This minibinder was designed against an F-box associated domain-containing protein from Brassica; the sequence used may be one domain of it. Every structure and every outcome described here is a model's prediction, and nothing was measured at the bench.

Target sequence: MNCLCVVENVIYACFKSSGLMWFDTKLKLWRRLVDSDGKVIFYSFNAEKMAEYEGKLAVFWSQINTDHALMKMDIRCRMIALDRVGEEIRGKMSGLVLWPHVRMTLL

Starting binder sequence: NSAYEEFIKQIKRKLKKYYKRRKKAIKKSGKSKKEKKKLLKRAKKAFKRRNKDLSESSEENFYKMLRNQ

Modelled complex:
């Protein structure tokens, strides 16, 4: 497990090989975060940090940029809107990737 | 000590780190001393409840997660 965050009393965690999950307190088990179509929200990247921002889940990771001779590290961010539908929580990936200007102020 | 027990310990460790960050954020806020005290009390109560809930998490679910990597 790489990171953990709480949004509106729900625990979210990122597991290296299982992706983004939330803890169902009624069932006492971890469930995968799915979108409105029931599809698992995959991260092909290892989330390094998560934070709450305006009721959403902000997910941060680093990625090596090989376009430059120095092999620089880029920090990337995705926002996930969260919605409770019945007994489940559904996520929606934002179209916006908050790039370098979402600096460490959200951490 | 089972793999499940180590998993629970690791989650609780991460939850404790989150709780410490939450406390620091409350202390650094521009809220009154009275409001900060109230928020810190709520944060502590939530931390204790979440620890209990995680300790009660399904062991079967854990092993299913392990297999479905």
């Amino acid at each position: 497990m790489n990171c953990l965050c709480v949004v509106e009393n729900v625990i979210y965690a990122c597991f290296k090989s299982s992706g983004l999950m939330w803890f169902d307190t009624k069932l006492k088990l971890w469930r995968r975060l799915v979108d409105s179509d029931g599809k698992v929200i995959f991260y092909s990247f290892n989330a390094e940090k998560m934070a709450e921002y305006e009721g959403k889940l902000a997910v941060f990771w680093s990625q090596i940029n090989t376009d430059h001779a120095l092999m620089k590290m880029d920090i990337r961010c995705r926002m996930i809107a969260l919605d409770r539908v019945g007994e489940e929580i559904r996520g929606k990936m934002s179209g916006l990737v908050l790039w370098p200007h979402v600096r460490m102020t959200l951490l | 000590n089972s793999a499940y027990e180590e998993f629970i310990k690791q989650i609780k460790r991460k939850l404790k780190k989150y709780y410490k960050r939450r406390k620091k954020a409350i202390k650094k806020s521009g809220k009154s001393k009275k409001e900060k005290k109230k928020l810190l009390k709520r944060a502590k109560k939530a931390f204790k409840r979440r620890n209990k809930d995680l300790s009660e998490s399904s062991e079967e679910n854990f092993y299913k997660m392990l297999r479905n990597q």

The starting design is a 69-residue bundle of three helices, rich in lysine and arginine. It sits against the target's first strands and the loops beside them. On helix 1, the binder's Phe7 and Ile11 lie against the target's Trp30, with Phe7 also touching Phe15 and Ile11 touching Met1. Further along, Lys14 packs on Met1 and Leu4 and hydrogen-bonds to the backbone of Asn2, while Tyr18 covers Leu4, Cys5 and Val6. Arg21 has a like charge nearby, the target's Lys49.

Helix 2 brings Arg50, which packs on the target's Val6 and Ile11 and hydrogen-bonds to Asn9. Its Asp53 and Glu56 both form salt bridges with the target's Lys28, and Leu54 rests against Ile11, Phe23 and Trp30. In the loop that follows, Ser57 touches Phe23 and Ser58 pairs backbone to backbone with Lys28. Helix 3 adds Asn61, which packs on Leu29 and hydrogen-bonds to the backbone of Trp30, and Met65, which reaches Phe15, Met21 and Trp30.

Each trial below is compared with the best design so far.

## Trial 1: lysine in place of Arg22

Arg22 lies on helix 1 of the binder and had no steady contact with the target. Lysine is also positively charged, so the mutation swaps one basic side chain for another.

Predicted affinity decreased sharply, and the best design so far stayed as it was. The model could no longer place the binder with confidence, so there are no new contacts to read. With charge preserved and no target residue touched, the contacts don't explain the result.

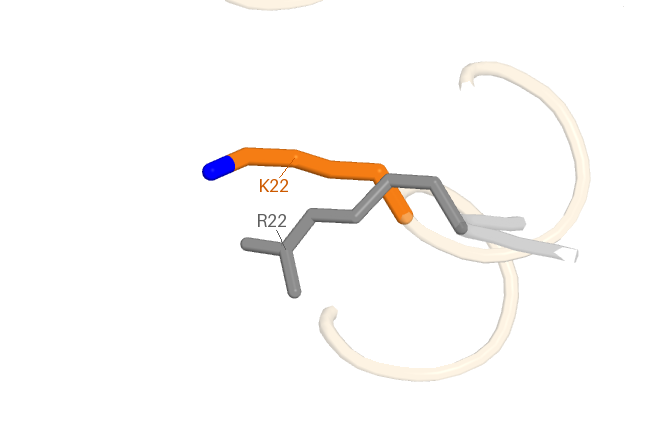
Lysine in place of the binder's Arg22, with the old side chain in gray and the new one in orange; no target residue (blue) is close enough to be drawn. Only one of the repeated predictions is pictured each time, with dashes for its possible hydrogen bonds; the text goes by what most predictions agree on, which may be fewer bonds.

## Trial 2: valine in place of Ile11, isoleucine in place of Lys14, methionine in place of Arg50

This trial changed three contact residues at once. The binder's Ile11 packed on the target's Met1 and Trp30. Lys14 packed on Met1 and Leu4 and hydrogen-bonded to the backbone of Asn2. On helix 2, Arg50 packed on Val6 and Ile11 and hydrogen-bonded to Asn9.

Computed binding went down by a large margin, and the mutations were dropped. No reliable pose came back. Isoleucine and methionine cannot make the side-chain hydrogen bonds that lysine and arginine made, which may have contributed, but the three mutations came together and the blame can't be divided among them.

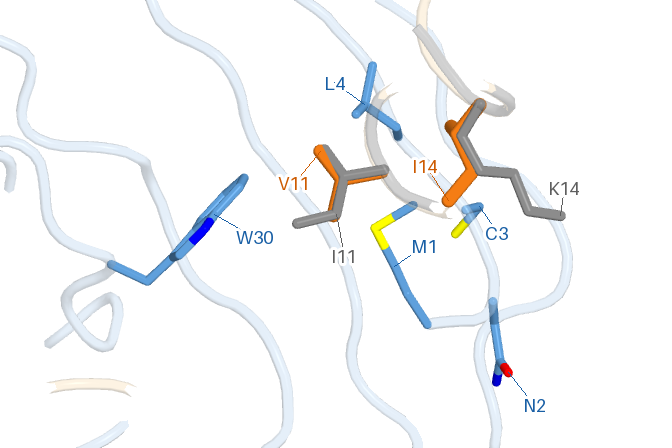
Isoleucine in place of Lys14 and valine in place of Ile11, laid onto the earlier design's pose, with the target's Met1, Asn2, Cys3, Leu4 and Trp30.

## Trial 3: lysine in place of Glu6

Glu6 sits near the start of helix 1, next to the contact residue Phe7, but had no steady contact of its own. The mutation turns a negative charge into a positive one on a binder that already carries many positive charges.

The prediction was much weaker binding, and Glu6 was kept. The model lost its confidence in how the two proteins fit together. Added repulsion among the binder's own basic residues is a possible reason, though no contact at the interface shows it.

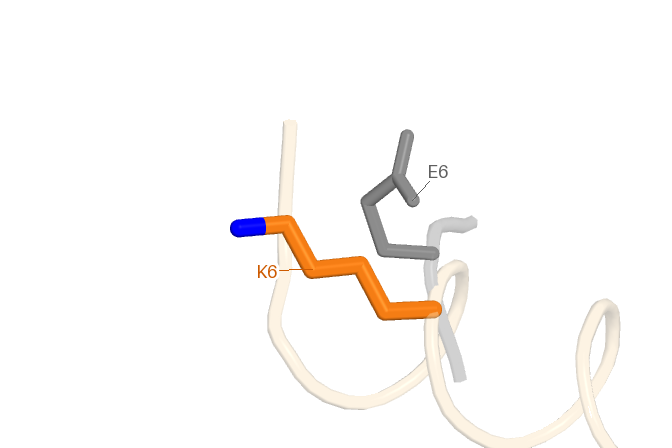
Lysine in place of the binder's Glu6; no target residue is close enough to be drawn.

## Trial 4: methionine in place of Leu15

Leu15, on helix 1, made only a marginal contact with the target's Leu4. Methionine is also hydrophobic, but longer and more flexible.

Here too predicted affinity decreased greatly, and leucine remained in the best design so far. The variant gave no trustworthy pose. Since the original contact was so slight, the interface offers little to account for so large a drop.

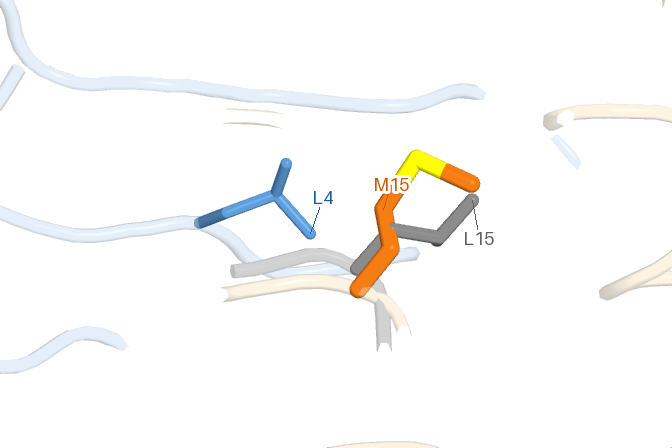
Methionine in place of Leu15, laid onto the earlier design's pose, with the target's Leu4.

## Trial 5: leucine in place of Ile11

The binder's Ile11 packed on the target's Met1 and Trp30. Leucine has the same number of atoms and is just as greasy; only the branching of the side chain differs.

Computed binding went down, again by a lot, and isoleucine stayed. The model found no placement it could stand behind. As size and polarity are matched, the likely inference is that the shape of the side chain matters at this spot.

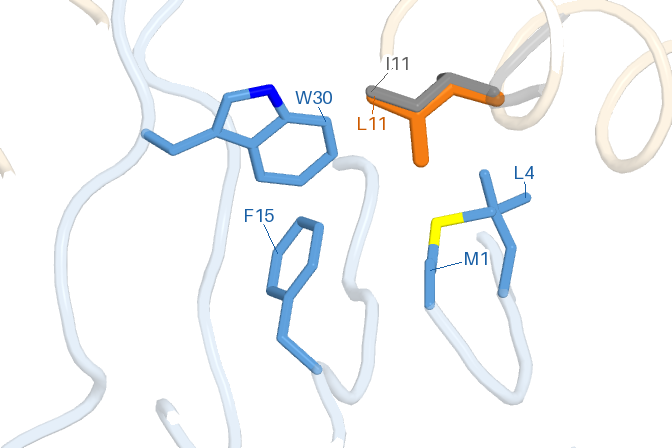
Leucine in place of Ile11, laid onto the earlier design's pose, with the target's Met1, Leu4, Phe15 and Trp30.

## Trial 6: glutamate in place of Lys64

Lys64 is on helix 3, one residue before the contact residue Met65, and had no steady contact with the target. The mutation reverses its charge from positive to negative.

Predicted affinity increased, and this variant became the best design so far. Glu64 doesn't touch the target steadily either, so the gain didn't come from a new contact at this position. One negative charge among so many positive ones may ease repulsion within the binder, but that is only an inference.

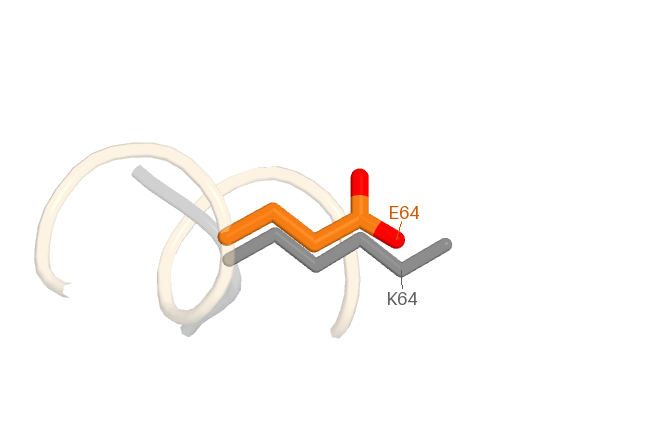
Glutamate in place of the binder's Lys64; no target residue is close enough to be drawn.

## Trial 7: alanine in place of Ile11

In the best design so far, which now carried Glu64, the binder's Ile11 packed on the target's Met1, Phe15 and Trp30. Alanine cuts that side chain back to a single carbon.

Predicted binding fell steeply, and Ile11 was kept. The binder shifted on the target, leaving Ala11 only glancing contact with Leu4 and Ile11 of the target. The binder's Phe7 picked up Leu4 and Ala13, and Tyr18 picked up Glu8 but lost Leu4 and Cys5. Lys14 lost its hydrogen bond to the backbone of Asn2. Alanine is probably too small to fill the space that isoleucine held.

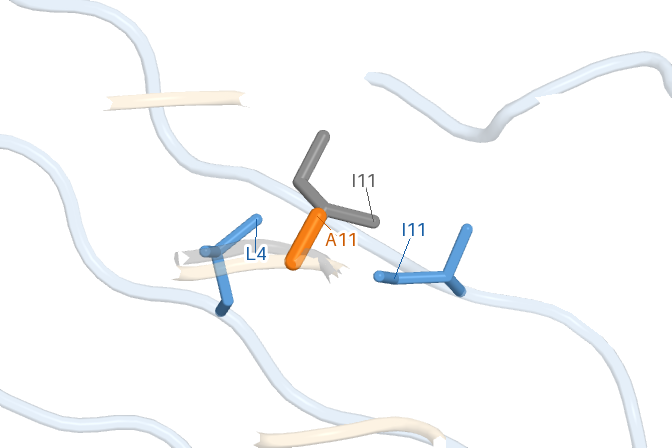
Alanine in place of Ile11, with the old binder laid onto the new pose and the target's Leu4 and Ile11 drawn.

## Trial 8: tryptophan in place of Tyr18

Tyr18, on helix 1, packed on the target's Leu4, Cys5 and Val6. Tryptophan keeps the aromatic character and adds bulk.

Computed binding went up, and tryptophan was carried forward alongside Glu64. Trp18 kept its contacts with Cys5 and Val6 but gave up Leu4, while the binder's Ala25, further along, came to rest on the target's Leu107. A larger aromatic surface plausibly suits this mostly hydrophobic patch, even with one neighbor fewer.

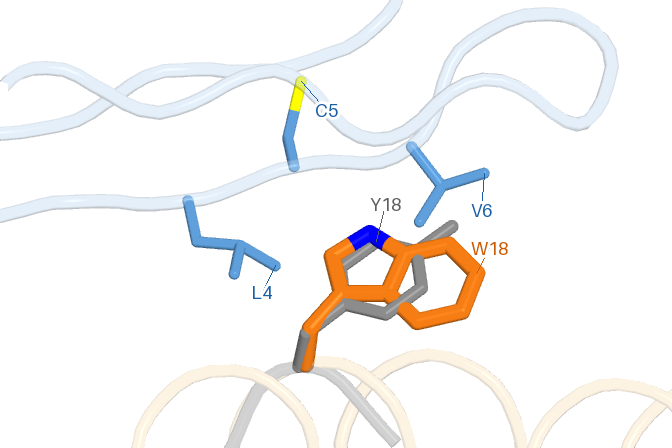
Tryptophan in place of Tyr18, with the target's Leu4, Cys5 and Val6.

## Trial 9: glutamine in place of Asn61

Asn61, on helix 3, packed on the target's Leu29, and its side chain hydrogen-bonded to the backbone of Trp30. Glutamine carries the same amide group on a side chain one carbon longer.

Predicted affinity decreased markedly, so asparagine stayed. Gln61 itself looked well placed: it kept both interactions and also packed on Trp30. The losses were elsewhere, as Phe7 came away from Trp30, Ala25 from Leu107 and Arg50 from Val6. Arg50 did gain a hydrogen bond to the backbone of Asn9, and Asp53 gained contact with Thr25. The extra length may have disturbed how the rest of the binder settled.

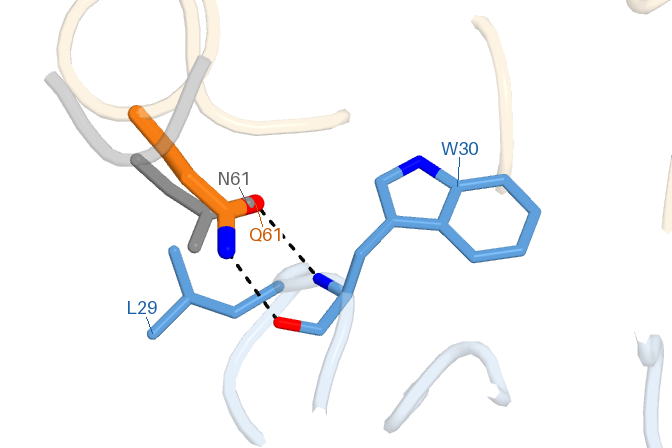
Glutamine in place of Asn61, with the target's Leu29 and Trp30.

## Trial 10: phenylalanine in place of Arg50, asparagine in place of Asp53, leucine in place of Ser57

These three mutations fall on helix 2 and the loop after it. Arg50 packed on the target's Val6 and Ile11 and hydrogen-bonded to Asn9, Asp53 formed a salt bridge with Lys28, and Ser57 packed on Phe23.

The model predicted far weaker binding, and all three were discarded. It gave no dependable pose. Asparagine has no charge to offer Lys28, which may have hurt, but nothing here separates that mutation from the other two.

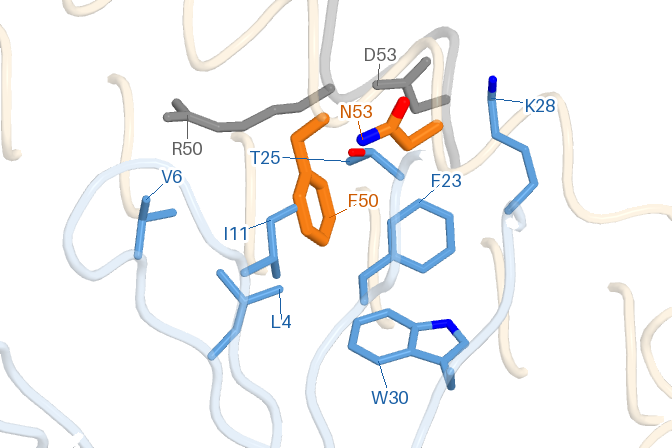
Phenylalanine in place of Arg50 and asparagine in place of Asp53, laid onto the earlier design's pose, with the target's Leu4, Val6, Ile11, Phe23, Thr25, Lys28 and Trp30.

## Trial 11: leucine in place of Arg49

Arg49 is the neighbor of Arg50 on helix 2, but had no steady contact with the target. Leucine replaces its long, charged side chain with a hydrophobic one.

Computed binding went down heavily, and arginine was retained. Once more the model couldn't commit to a pose. The interface gives no explanation, as Arg49 wasn't holding on to anything there.

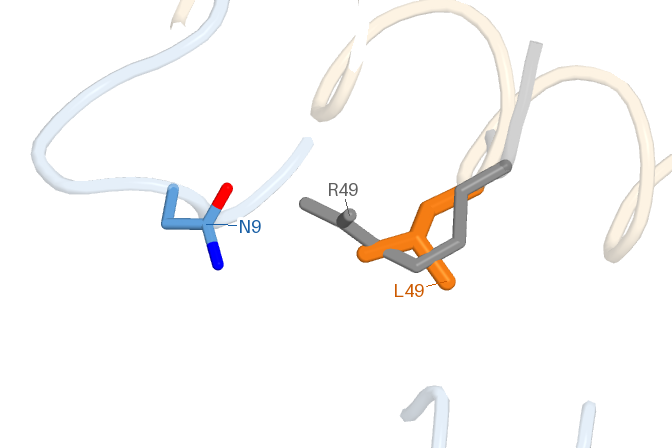
Leucine in place of Arg49, laid onto the earlier design's pose, with the target's Asn9.

## Trial 12: alanine in place of Lys14

On helix 1, Lys14 packed on the target's Leu4 and hydrogen-bonded to the backbone of Asn2. Alanine removes both the charge and nearly all of the side chain's length.

A large drop in predicted affinity followed, and Lys14 stayed. No confident placement was left to inspect. The likely reason is that alanine can neither make the hydrogen bond nor reach as far across Leu4.

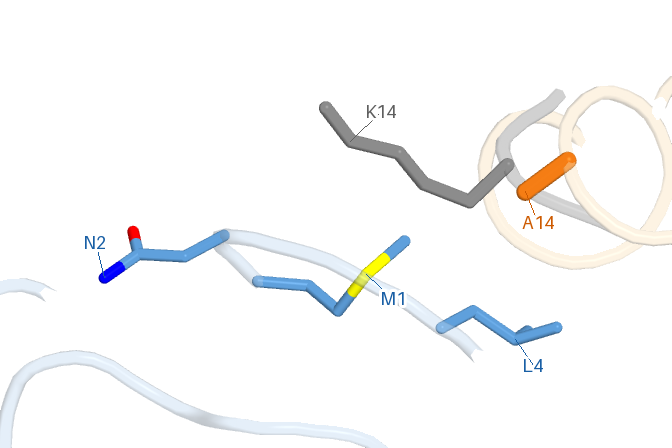
Alanine in place of Lys14, with the target's Met1, Asn2 and Leu4.

## Trial 13: glutamate in place of Leu66

Leu66 follows Met65 on helix 3 and had no steady contact with the target. The mutation puts a negative charge where there was a hydrophobic side chain.

Predicted affinity decreased, clearly though less drastically than in the trial before, and leucine was kept. The binder took up a different pose, in which Glu66 packed on the target's Met79, Ser94 and Val97. Why this mutation should go with such a move isn't clear from the contacts.

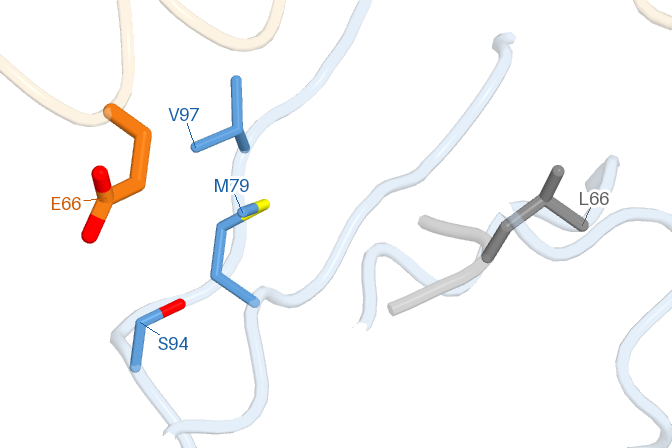
Glutamate in place of Leu66, with the old binder laid onto the new pose and the target's Met79, Ser94 and Val97 drawn.

## Trial 14: asparagine in place of Gln69

Gln69 is the binder's last residue, in the loose end after helix 3, and it packed on the target's Ser17. Asparagine has the same chemistry but is one carbon shorter.

Computed binding went down plainly, and the mutation was not kept. Asn69 had no steady contact with the target, and Ala25 also lost its hold on Leu107. The shorter side chain probably can't reach Ser17.

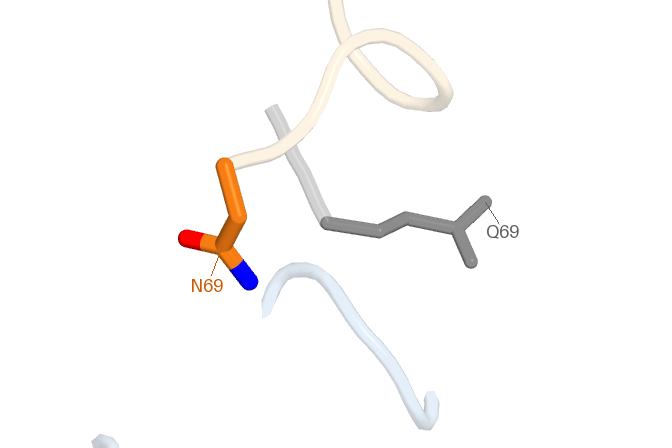
Asparagine in place of Gln69, with the old binder laid onto the new pose; no target residue is close enough to be drawn.

## Trial 15: methionine in place of Arg50

Arg50 packed on the target's Val6 and Ile11 and hydrogen-bonded to Asn9. This time methionine was tried there alone.

Predicted affinity decreased by a wide margin, so arginine held its place. Met50 still packed on Val6 and Ile11 but lost the hydrogen bond to Asn9. Asp53 gained one to Thr25, and Ala25 lost Leu107. The missing bond may be part of the story, but these modest changes don't fully explain so large a fall.

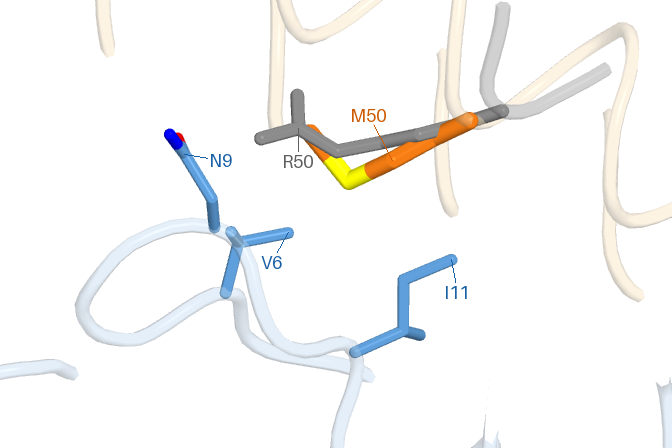
Methionine in place of Arg50, with the target's Val6, Asn9 and Ile11.

## Trial 16: threonine in place of Ser2, leucine in place of Arg50, glutamate in place of Leu66

Ser2, in the loose start of the binder, and Leu66, on helix 3, had no steady contact with the target. Arg50 packed on Val6 and Ile11 and hydrogen-bonded to Asn9.

Predicted affinity increased, and all three mutations entered the best design so far. Leu50 packed on Val6, Asn9 and Ile11, while Thr2 and Glu66 touched nothing steadily. Around them, Leu15 moved from Leu4 to the target's Ile11, Arg21 came to rest on Leu107, and Asp53 gained Thr25 but lost its salt bridge with Lys28. Lys14 lost its hydrogen bond to Asn2. Leucine's greasy side chain suits Val6 and Ile11, but the three mutations came together, so the gain can't be assigned to any one of them.

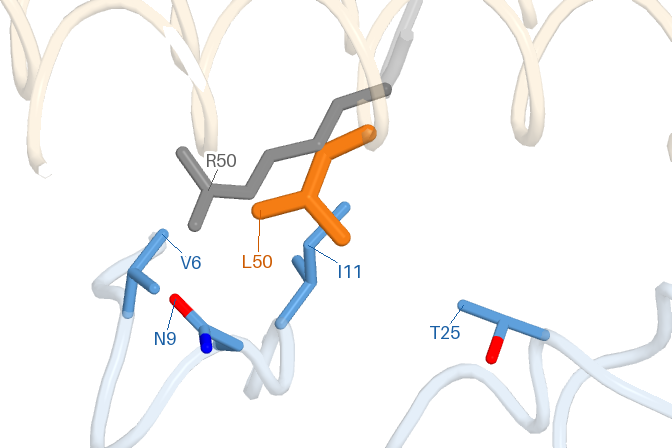
Leucine in place of Arg50, with the target's Val6, Asn9, Ile11 and Thr25.

The variant from trial 16 is the overall best. It differs from the start by Thr2, Trp18, Leu50, Glu64 and Glu66, and its predicted affinity is far higher than the starting design's.

Final binder sequence: NTAYEEFIKQIKRKLKKWYKRRKKAIKKSGKSKKEKKKLLKRAKKAFKRLNKDLSESSEENFYEMERNQ

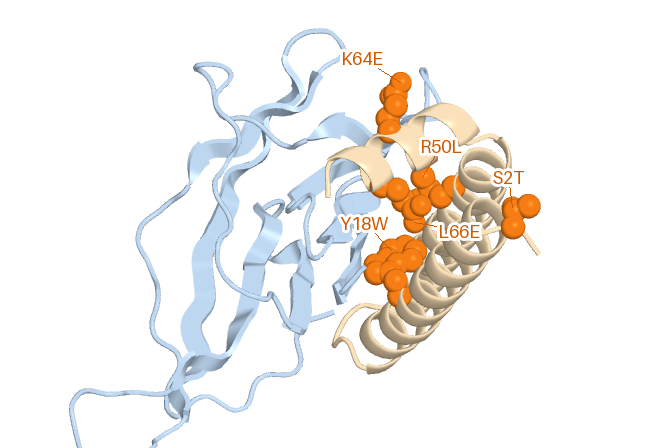
The whole final complex, with the target in pale blue, the binder in pale orange and the side chains that differ from the start as orange spheres.

## What this target wants from a binder

The predictions favor a binder that lays a hydrophobic stripe along the target's first strands and around Trp30. On helix 1, position 11 wants isoleucine: leucine and alanine each cost a great deal on their own, and valine failed in company. Position 18 wants a large aromatic, with tryptophan favored over tyrosine against Cys5 and Val6. Phe7, Leu54 and Met65 complete the stripe but were never varied, so their importance is inferred from contacts alone.

Polar side chains matter around that stripe. Position 14 favors lysine over alanine, though its hydrogen bond to Asn2 is absent from the final design, so that bond can't be the whole reason. Position 61 favors asparagine over the longer glutamine, and position 69 glutamine over the shorter asparagine. Near the target's Lys28, acidic residues fit by charge, and Glu56 keeps its salt bridge there to the end.

Position 50 is less settled. Methionine alone did badly, while leucine appeared in a better design alongside two other mutations. Glutamate at position 66 is similar, unfavorable alone but present in the final design.

What to avoid is trimming or reshaping the side chains at the center of the contact, and assuming that residues off the interface are free to change. Mutations at positions 6, 22 and 49 were predicted to be very costly without a steady contact to lose, while glutamate at position 64 helped without gaining one.